# Design review: a nanobody against UPF0102 protein BN582_00935

Target, the UPF0102 protein BN582_00935 from Eubacteriales: MKSQAKGKLGECIARIYLRLHLYKILEKNFRTNTGEIDIIAKKGETIVFVEVKFRTNTEKGLPREAVNYRKQKHIQNTALCYLKYKNCMESDIRFDVIEILNFKITHIKNAF

Starting nanobody: EVQLVESGGGLVEAGGSLRLSCVASGLTSEIYVMAWFRQVPGQEREFVSHIKWSDGSTYYADSVKGRFTISRDNAKNAMYLQMNELKPDDTAVYYCAATTFRVESYSLPRSYQFWGQGTQVTVSS

Co-folded model of the target and the binder:
């Protein structure tokens, strides 16, 4: 499976997982000139920005530590754009990671 | 974009005082919280104090409570840190930080979107 196809599959799995855990999916692959956010979801009144990582058993490291500073910055800048665009700057927010490793889904809340 | 510039660092004898300043520029009307962090080389950034921009409420790390006072001047888009009774252990690079986000905790570096360049504070024994 090509890495791009694995990424798309991982994002689809993550959205299903989130819906099953009563998150409302607001956007998928939200893109601006500052970057892209894989999933934007809502749980209660909190807007949750989700980075999806599809990993194999050959990759090592903690998921939270694996989202490097530059990637985190791009996601944060893009989240700010989203909040301005939707006029919801006063909403509570959270940045999460969903890791899919060897068919196991790990949802890391407040990952960055 | 928000830009942060610190000033006021320097060398001071133990027991002395310094006042740090941080001036924000750019799209500052969106700032929700500003904070001071400090870092000793080889260590993680340590939380010092934060101030909520809307209502001025403050919070301090235990290690500085009673000695440091954070304040703001909304007209100048400036935040200050008055540091009294300085100890050699206060020696560090002090960073100004700001966020527009409403998050769970404001004592963590990851909660902040914008950072200044840092200003060195050195406390001699």
């Amino acid at each position: 499976m090509k890495s791009q196809a694995k990424g798309k599959l991982g994002e689809c799995i993550a959205r299903i997982y989130l819906r099953l855990h009563l998150y409302k999916i607001l956007e998928k692959n939200f893109r601006t000139n500052t970057g892209e956010i894989d999933i934007i979801a809502k749980k209660g009144e909190t807007i949750v920005f989700v980075e999806v990582k599809f990993r194999t058993n050959t990759e090592k490291g903690l998921p939270r530590e694996a989202v490097n500073y530059r990637k985190q910055k791009h996601i944060q800048n893009t989240a700010l754009c989203y909040l301005k665009y939707k006029n919801c700057m006063e909403s509570d927010i959270r940045f999460d990671v969903i890791e899919i490793l060897n068919f196991k889904i790990t949802h890391i809340k407040n990952a960055f | 974009e928000v830009q942060l510039v610190e000033s006021g660092g320097g060398l001071v004898e133990a027991g002395g005082s310094l006042r740090l300043s941080c001036v924000a520029s750019g799209l500052t009307s969106e700032i929700y919280v500003m904070a001071w962090f400090r870092q000793v080389p080889g260590q993680e950034r340590e939380f010092v104090s934060h101030i909520k921009w809307s209502d001025g409420s403050t919070y301090y790390a235990d290690s500085v409570k009673g000695r440091f006072t954070i304040s703001r001047d909304n007209a100048k888009n400036a935040m200050y840190l008055q540091m009294n009774e300085l100890k050699p252990d206060d020696t560090a690079v002090y960073y100004c930080a700001a966020t527009t986000f409403r998050v769970e905790s404001y004592s963590l570096p990851r909660s902040y979107q914008f950072w200044g360049q840092g200003t060195q504070v050195t406390v001699s024994s």

The site on the target combines helical residues from Tyr69 to Lys84, the strand residues Ile93 and Phe95, and loops around Glu90 and Asn110. The nanobody engages it mainly through CDR3, with a salt bridge from CDR1. Numbering is sequential along each chain and follows no antibody scheme.

Every structure and outcome here is computed, and none is measured in an assay. Each mutant is built on and compared with the baseline, the best design up to that point.

## 1. Val103Thr

The binder's Val103, in CDR3, only grazes target Ile93. With Val103Thr, predicted affinity falls, and valine stays.

The mutant has no reliably modelled pose, so its contacts are unknown. Threonine has much the same shape as valine but trades a methyl for a hydroxyl, which may be poorly accommodated beside a hydrophobic strand residue.

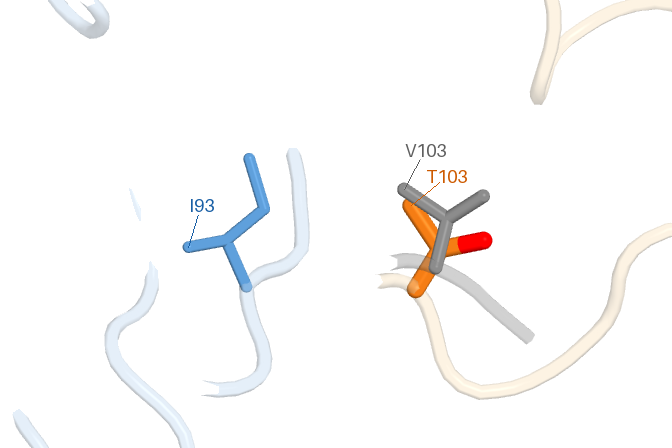
Val103Thr beside target Ile93, with the old side chain in gray, the new one in orange and the target in blue. The close-ups each come from a single predicted structure, whose polar contacts are dashed; the text follows the consensus of the predictions, so the two can differ.

## 2. Phe101His

The binder's Phe101, in CDR3, sits between target Gln76, Leu80 and Leu83 on the helix and Ile93 and Phe95 on the strand. Against the baseline, the Phe101His mutant's predicted hold is far looser, and phenylalanine is kept.

No dependable binding geometry emerges. Histidine is still a flat ring, but it is smaller and more polar, and probably a poor match for this largely hydrophobic pocket.

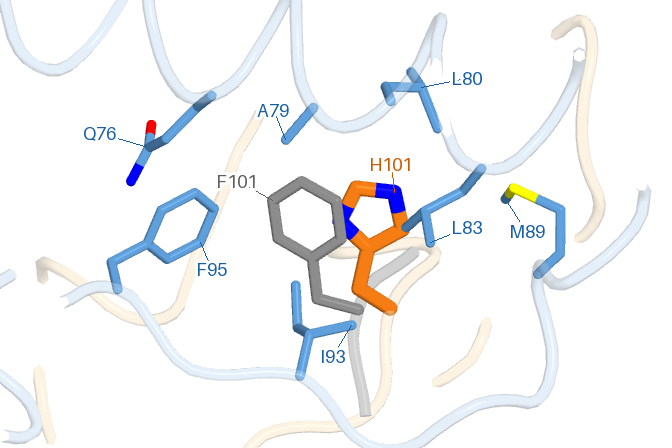
Phe101His laid onto the baseline pose, among target residues including Leu80, Leu83, Ile93 and Phe95.

## 3. Glu104Gln + Phe114Met

In CDR3, Glu104 hydrogen-bonds to target Asn110, while Phe114 brushes target Lys73. The computed effect of Glu104Gln + Phe114Met on binding is unfavorable, and neither is adopted.

The mutant's placement is uncertain. Removing the charge at 104 could alter its polar interactions, and removing the ring at 114 could loosen the base of the loop, but the two effects cannot be separated.

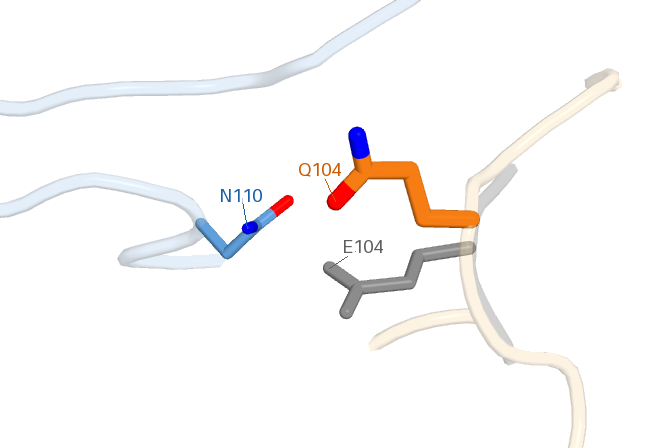
Glu104Gln beside target Asn110.

## 4. Arg110Val

The binder's Arg110, in CDR3, rests against target Phe112 and uses its own backbone to hydrogen-bond to target Gln76. With Arg110Val, the modelled association deteriorates sharply, so arginine remains.

There is no trustworthy pose to inspect. Valine branches close to the main chain and restricts its conformation, so it may distort this part of the loop or crowd its neighbors.

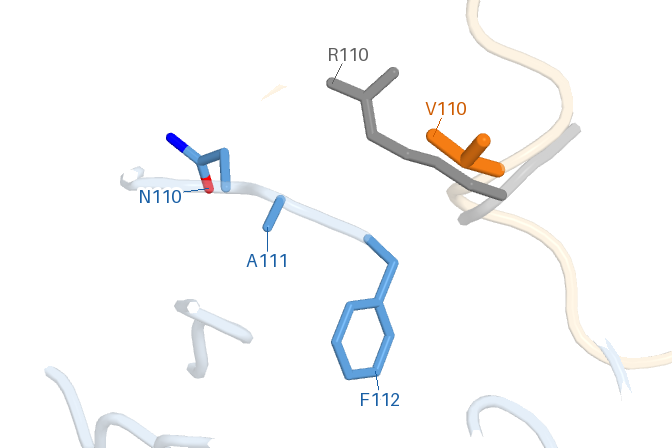
Arg110Val near target Asn110, Ala111 and Phe112.

## 5. Glu104Thr

Glu104Thr changes only the binder residue that hydrogen-bonds to target Asn110. Predicted affinity falls steeply, and the baseline stands.

The complex is too uncertain to show new contacts. Threonine may be too short to reach the same partner, or its branching and lack of charge may change how CDR3 sits.

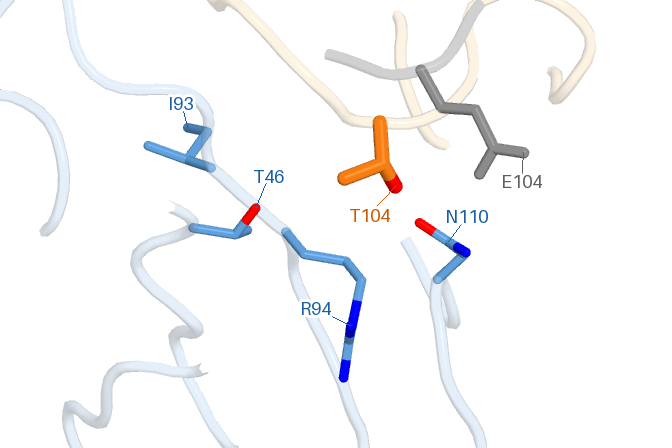
Glu104Thr with target Thr46, Ile93, Arg94 and Asn110.

## 6. Phe101Val

Phe101Val puts a small aliphatic side chain in place of the binder's ring between the target's helix and strand. The mutant is expected to hold the target far more loosely than the baseline and is set aside.

It cannot be placed with confidence. Valine is hydrophobic but probably cannot span from target Leu80 and Leu83 to Ile93 and Phe95, suggesting that the pocket selects for shape as well.

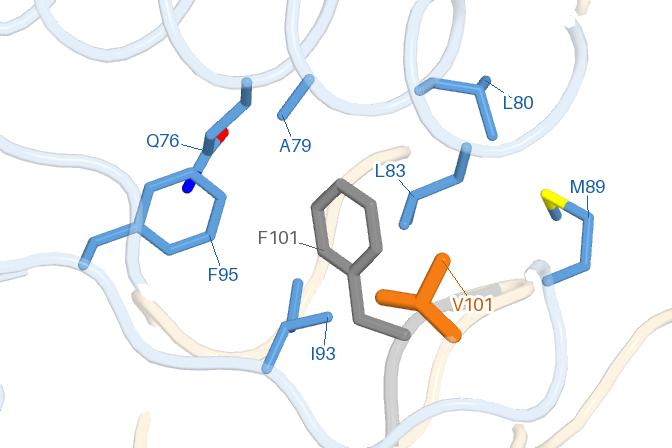
Phe101Val laid onto the baseline pose, among target residues including Gln76, Leu80, Leu83, Ile93 and Phe95.

## 7. Arg110Gly + Tyr112Ser

The binder's Arg110 contacts target Phe112 and Gln76, and its CDR3 neighbor Tyr112 lightly touches Gln76. The computed effect of Arg110Gly + Tyr112Ser on binding is about neutral, and the baseline is retained.

Gly110 loses the packing against target Phe112 but keeps the backbone hydrogen bond to Gln76. Ser112 adds its own backbone bond to Gln76, and binder Val103 settles against target Ile93. These gains may offset the loss. The arginine side chain is dispensable in this pairing, which suggests that valine's trouble at 110 lies partly in its branched shape.

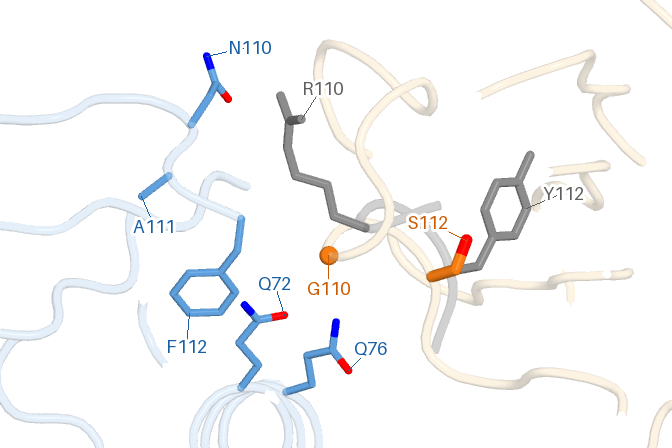
Arg110Gly + Tyr112Ser with target Gln72, Gln76, Asn110, Ala111 and Phe112.

## 8. Thr99Asn + Thr100Pro

Early in CDR3, Thr99 has no consistent contact with the target, and Thr100 skims target Leu80 and Met89. With Thr99Asn + Thr100Pro, the predicted association deteriorates greatly, and both threonines stay.

No reliable pose results, and the faint original contacts do not explain so large a loss. Proline may bend the backbone next to binder Phe101, though Asn99 could also disturb the loop.

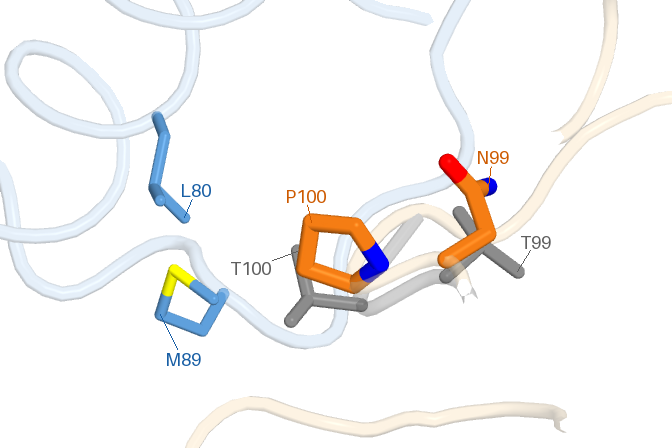
Thr99Asn + Thr100Pro near target Leu80 and Met89.

## 9. Val103Arg

Val103Arg places a long, charged side chain where the binder's valine just reaches target Ile93. Predicted affinity rises greatly, and this mutant becomes the baseline.

Arg103 lies against target Ile93 and Phe95 and hydrogen-bonds to Asn110 and the backbone of Phe112. Binder Glu104 gives up its own bond to Asn110, so that bond is not essential here. Arginine probably fits because its hydrocarbon stem covers the strand while its tip reaches polar partners beyond, which the short threonine cannot do.

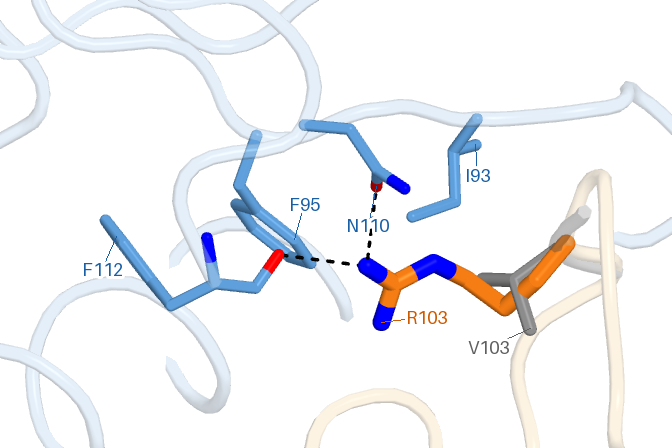
Val103Arg with target Ile93, Phe95, Asn110 and Phe112.

## 10. Phe101Trp

Phe101Trp enlarges the binder's ring, which still nestles among target Gln76, Leu80, Leu83, Ile93 and Phe95. Against the new baseline, the modelled hold is far looser, and Phe101 is kept.

The prediction settles on no clear arrangement. The indole is probably too bulky or differently shaped for the pocket, which appears to accept a larger side chain no more readily than a smaller one.

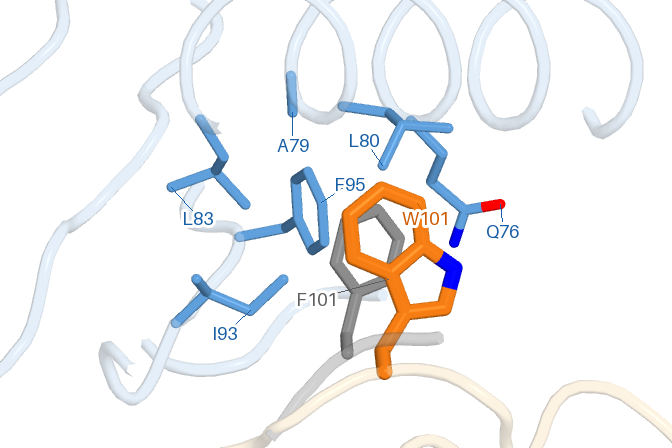
Phe101Trp among target Gln76, Ala79, Leu80, Leu83, Ile93 and Phe95.

## 11. Arg102Gly

The binder's Arg102, in CDR3, lies along target Glu90 and Ser91, hydrogen-bonds to the Glu90 backbone, and pairs backbone to backbone with Ile93. The predicted effect of Arg102Gly on binding is strongly unfavorable, so arginine stays.

The mutant's contacts cannot be assigned. Glycine removes a positive side chain from beside an acidic target loop, and its flexibility may also weaken the main-chain pairing.

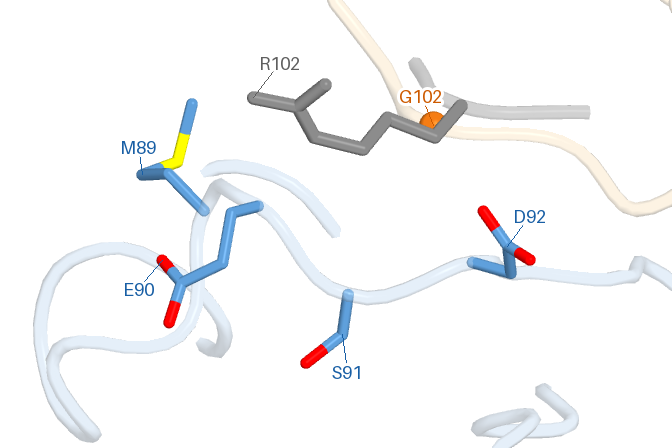
Arg102Gly beside target Met89, Glu90, Ser91 and Asp92.

## 12. Arg102Leu + Arg110His

The binder's Arg102 engages target Glu90, Ser91 and Ile93, while in this baseline its Arg110 hydrogen-bonds to the backbone of target Asn110. With Arg102Leu + Arg110His, the computed association deteriorates badly, and the pair is dropped.

No convincing pose is found. Leucine offers the acidic loop neither charge nor side-chain hydrogen bonds, and histidine has less reach than arginine. Either or both could be responsible.

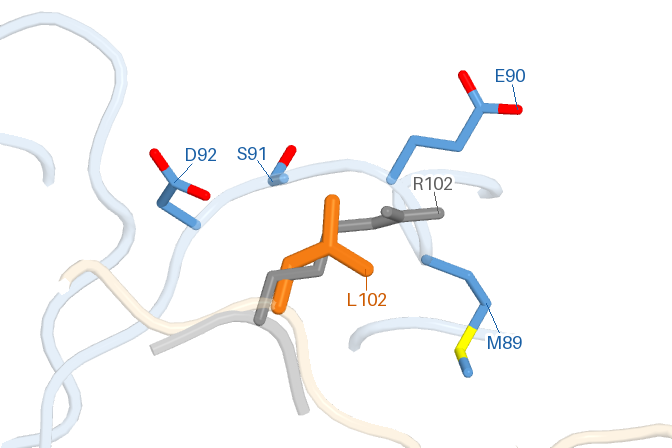
Arg102Leu beside target Met89, Glu90, Ser91 and Asp92.

## 13. Glu30Gln

The binder's Glu30, in CDR1, forms a salt bridge with target Lys84. When Glu30Gln removes the charge, predicted affinity holds roughly steady, and the baseline keeps glutamate.

Gln30 makes only glancing contact with target Leu80 and Lys84. The salt bridge seems to contribute little, perhaps because water competes for charges at the edge of the interface.

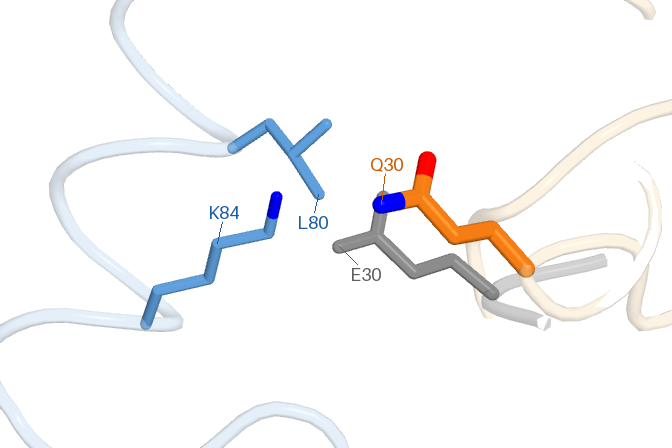
Glu30Gln near target Leu80 and Lys84.

## 14. Phe101Ile + Arg103Lys

The binder's Phe101 fills the pocket between helix and strand, and its Arg103 reaches across target Ile93 and Phe95 to Asn110 and Phe112. Phe101Ile + Arg103Lys has a far looser predicted hold than the baseline, and neither substitution is retained.

The binding geometry is unresolved. Isoleucine may fill the pocket poorly, in line with the other replacements at 101, but lysine's smaller polar tip could share the blame.

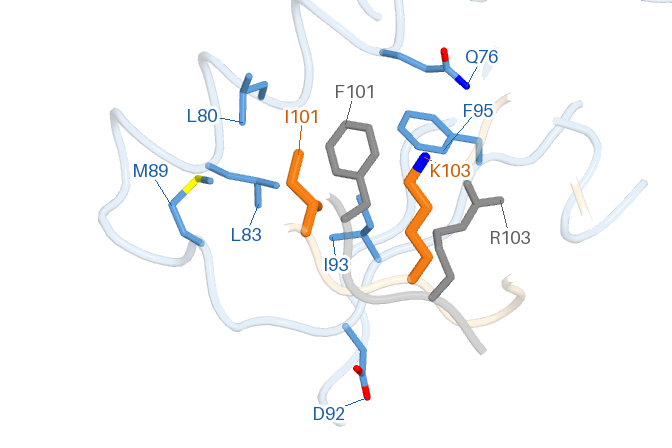
Phe101Ile + Arg103Lys among target residues including Leu80, Leu83, Asp92, Ile93 and Phe95.

## 15. Phe101Met + Arg102Gln

These substitutions alter adjacent binder residues: Phe101 in the hydrophobic pocket and Arg102 along target Glu90 and Ser91. The computed effect of Phe101Met + Arg102Gln on binding is strongly unfavorable, leaving the baseline unchanged.

The pose is too doubtful to interpret. Methionine lacks the ring's rigid, flat face and glutamine lacks the positive charge. Both losses plausibly matter, but their shares are unknown.

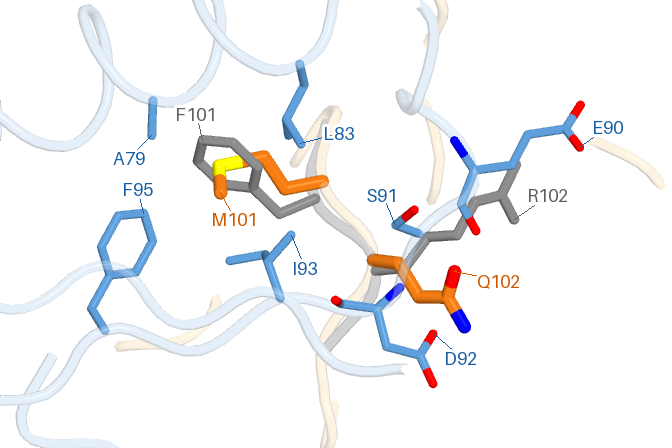
Phe101Met + Arg102Gln laid onto the baseline pose, with target residues including Leu83, Glu90, Asp92 and Phe95.

## 16. Thr100His + Arg110Lys

The binder's Thr100 makes marginal contact with target Leu80 and Met89, and its Arg110 hydrogen-bonds to the backbone of target Asn110. With Thr100His + Arg110Lys, the predicted association improves, and both substitutions enter the baseline.

His100 rests against target Leu80. Lys110 keeps the bond to the Asn110 backbone and also packs against that residue. Meanwhile, binder Arg102 gains salt bridges with target Glu90 and Asp92. The added packing may seat CDR3 more favorably against the acidic loop, though neither substitution can be credited alone.

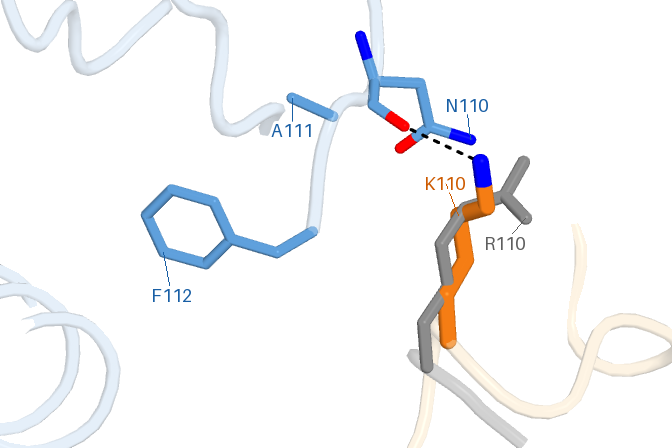
Arg110Lys near target Asn110, Ala111 and Phe112.

## 17. Arg103Lys

The binder's Arg103 covers target Ile93 and Phe95 and hydrogen-bonds to Asn110 and the Phe112 backbone. With Arg103Lys alone, predicted affinity falls, and arginine stays.

Lys103 preserves the packing and the bond to the Phe112 backbone but loses the bond to Asn110. Since the charge is unchanged, arginine's advantage probably comes from its broad guanidinium group, which can engage both partners at once.

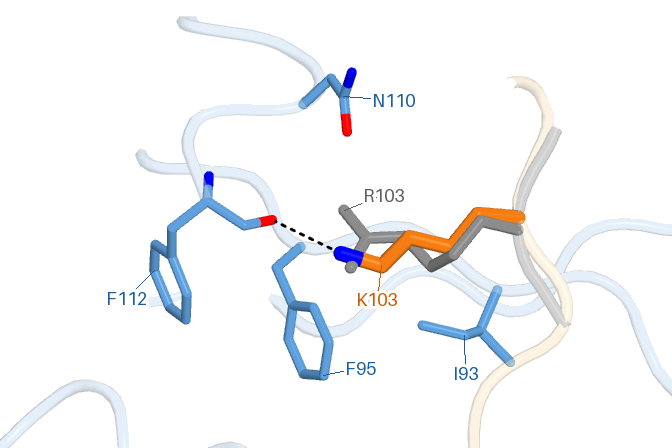
Arg103Lys with target Ile93, Phe95, Asn110 and Phe112.

## The final design

The best design overall carries Thr100His + Val103Arg + Arg110Lys. It is predicted to bind far better than the starting nanobody, and its interface is modelled with confidence.

Final sequence: EVQLVESGGGLVEAGGSLRLSCVASGLTSEIYVMAWFRQVPGQEREFVSHIKWSDGSTYYADSVKGRFTISRDNAKNAMYLQMNELKPDDTAVYYCAATHFRRESYSLPKSYQFWGQGTQVTVSS

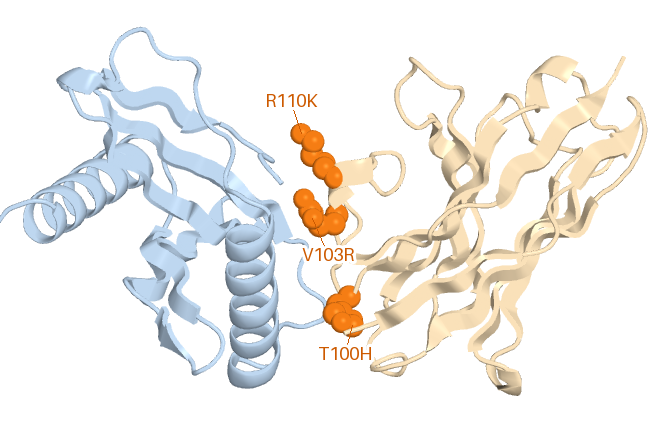
The whole final complex, with the target in pale blue, the binder in pale orange and the side chains that differ from the start as orange spheres.

## What this target wants from a binder

The predictions favor an interface carried by binder positions 101 to 103. Position 101 calls for phenylalanine in the hydrophobic pocket between the target's helix and strand. Position 102 favors arginine, with its backbone paired to target Ile93 and its charge facing Glu90 and Asp92. Position 103 also favors arginine, long enough to cover target Ile93 and Phe95 and broad enough to bond to both Asn110 and the Phe112 backbone.

Around this core, the binder's His100 and Lys110 are favored as a pair, while the charge at position 30 appears optional.

The predictions argue against smaller, larger or more polar residues at 101, glycine at 102, threonine or lysine at 103, threonine at 104 and valine at 110. Proline at 100, isoleucine or methionine at 101, and leucine or glutamine at 102 are also suspect, although each appears only alongside another substitution.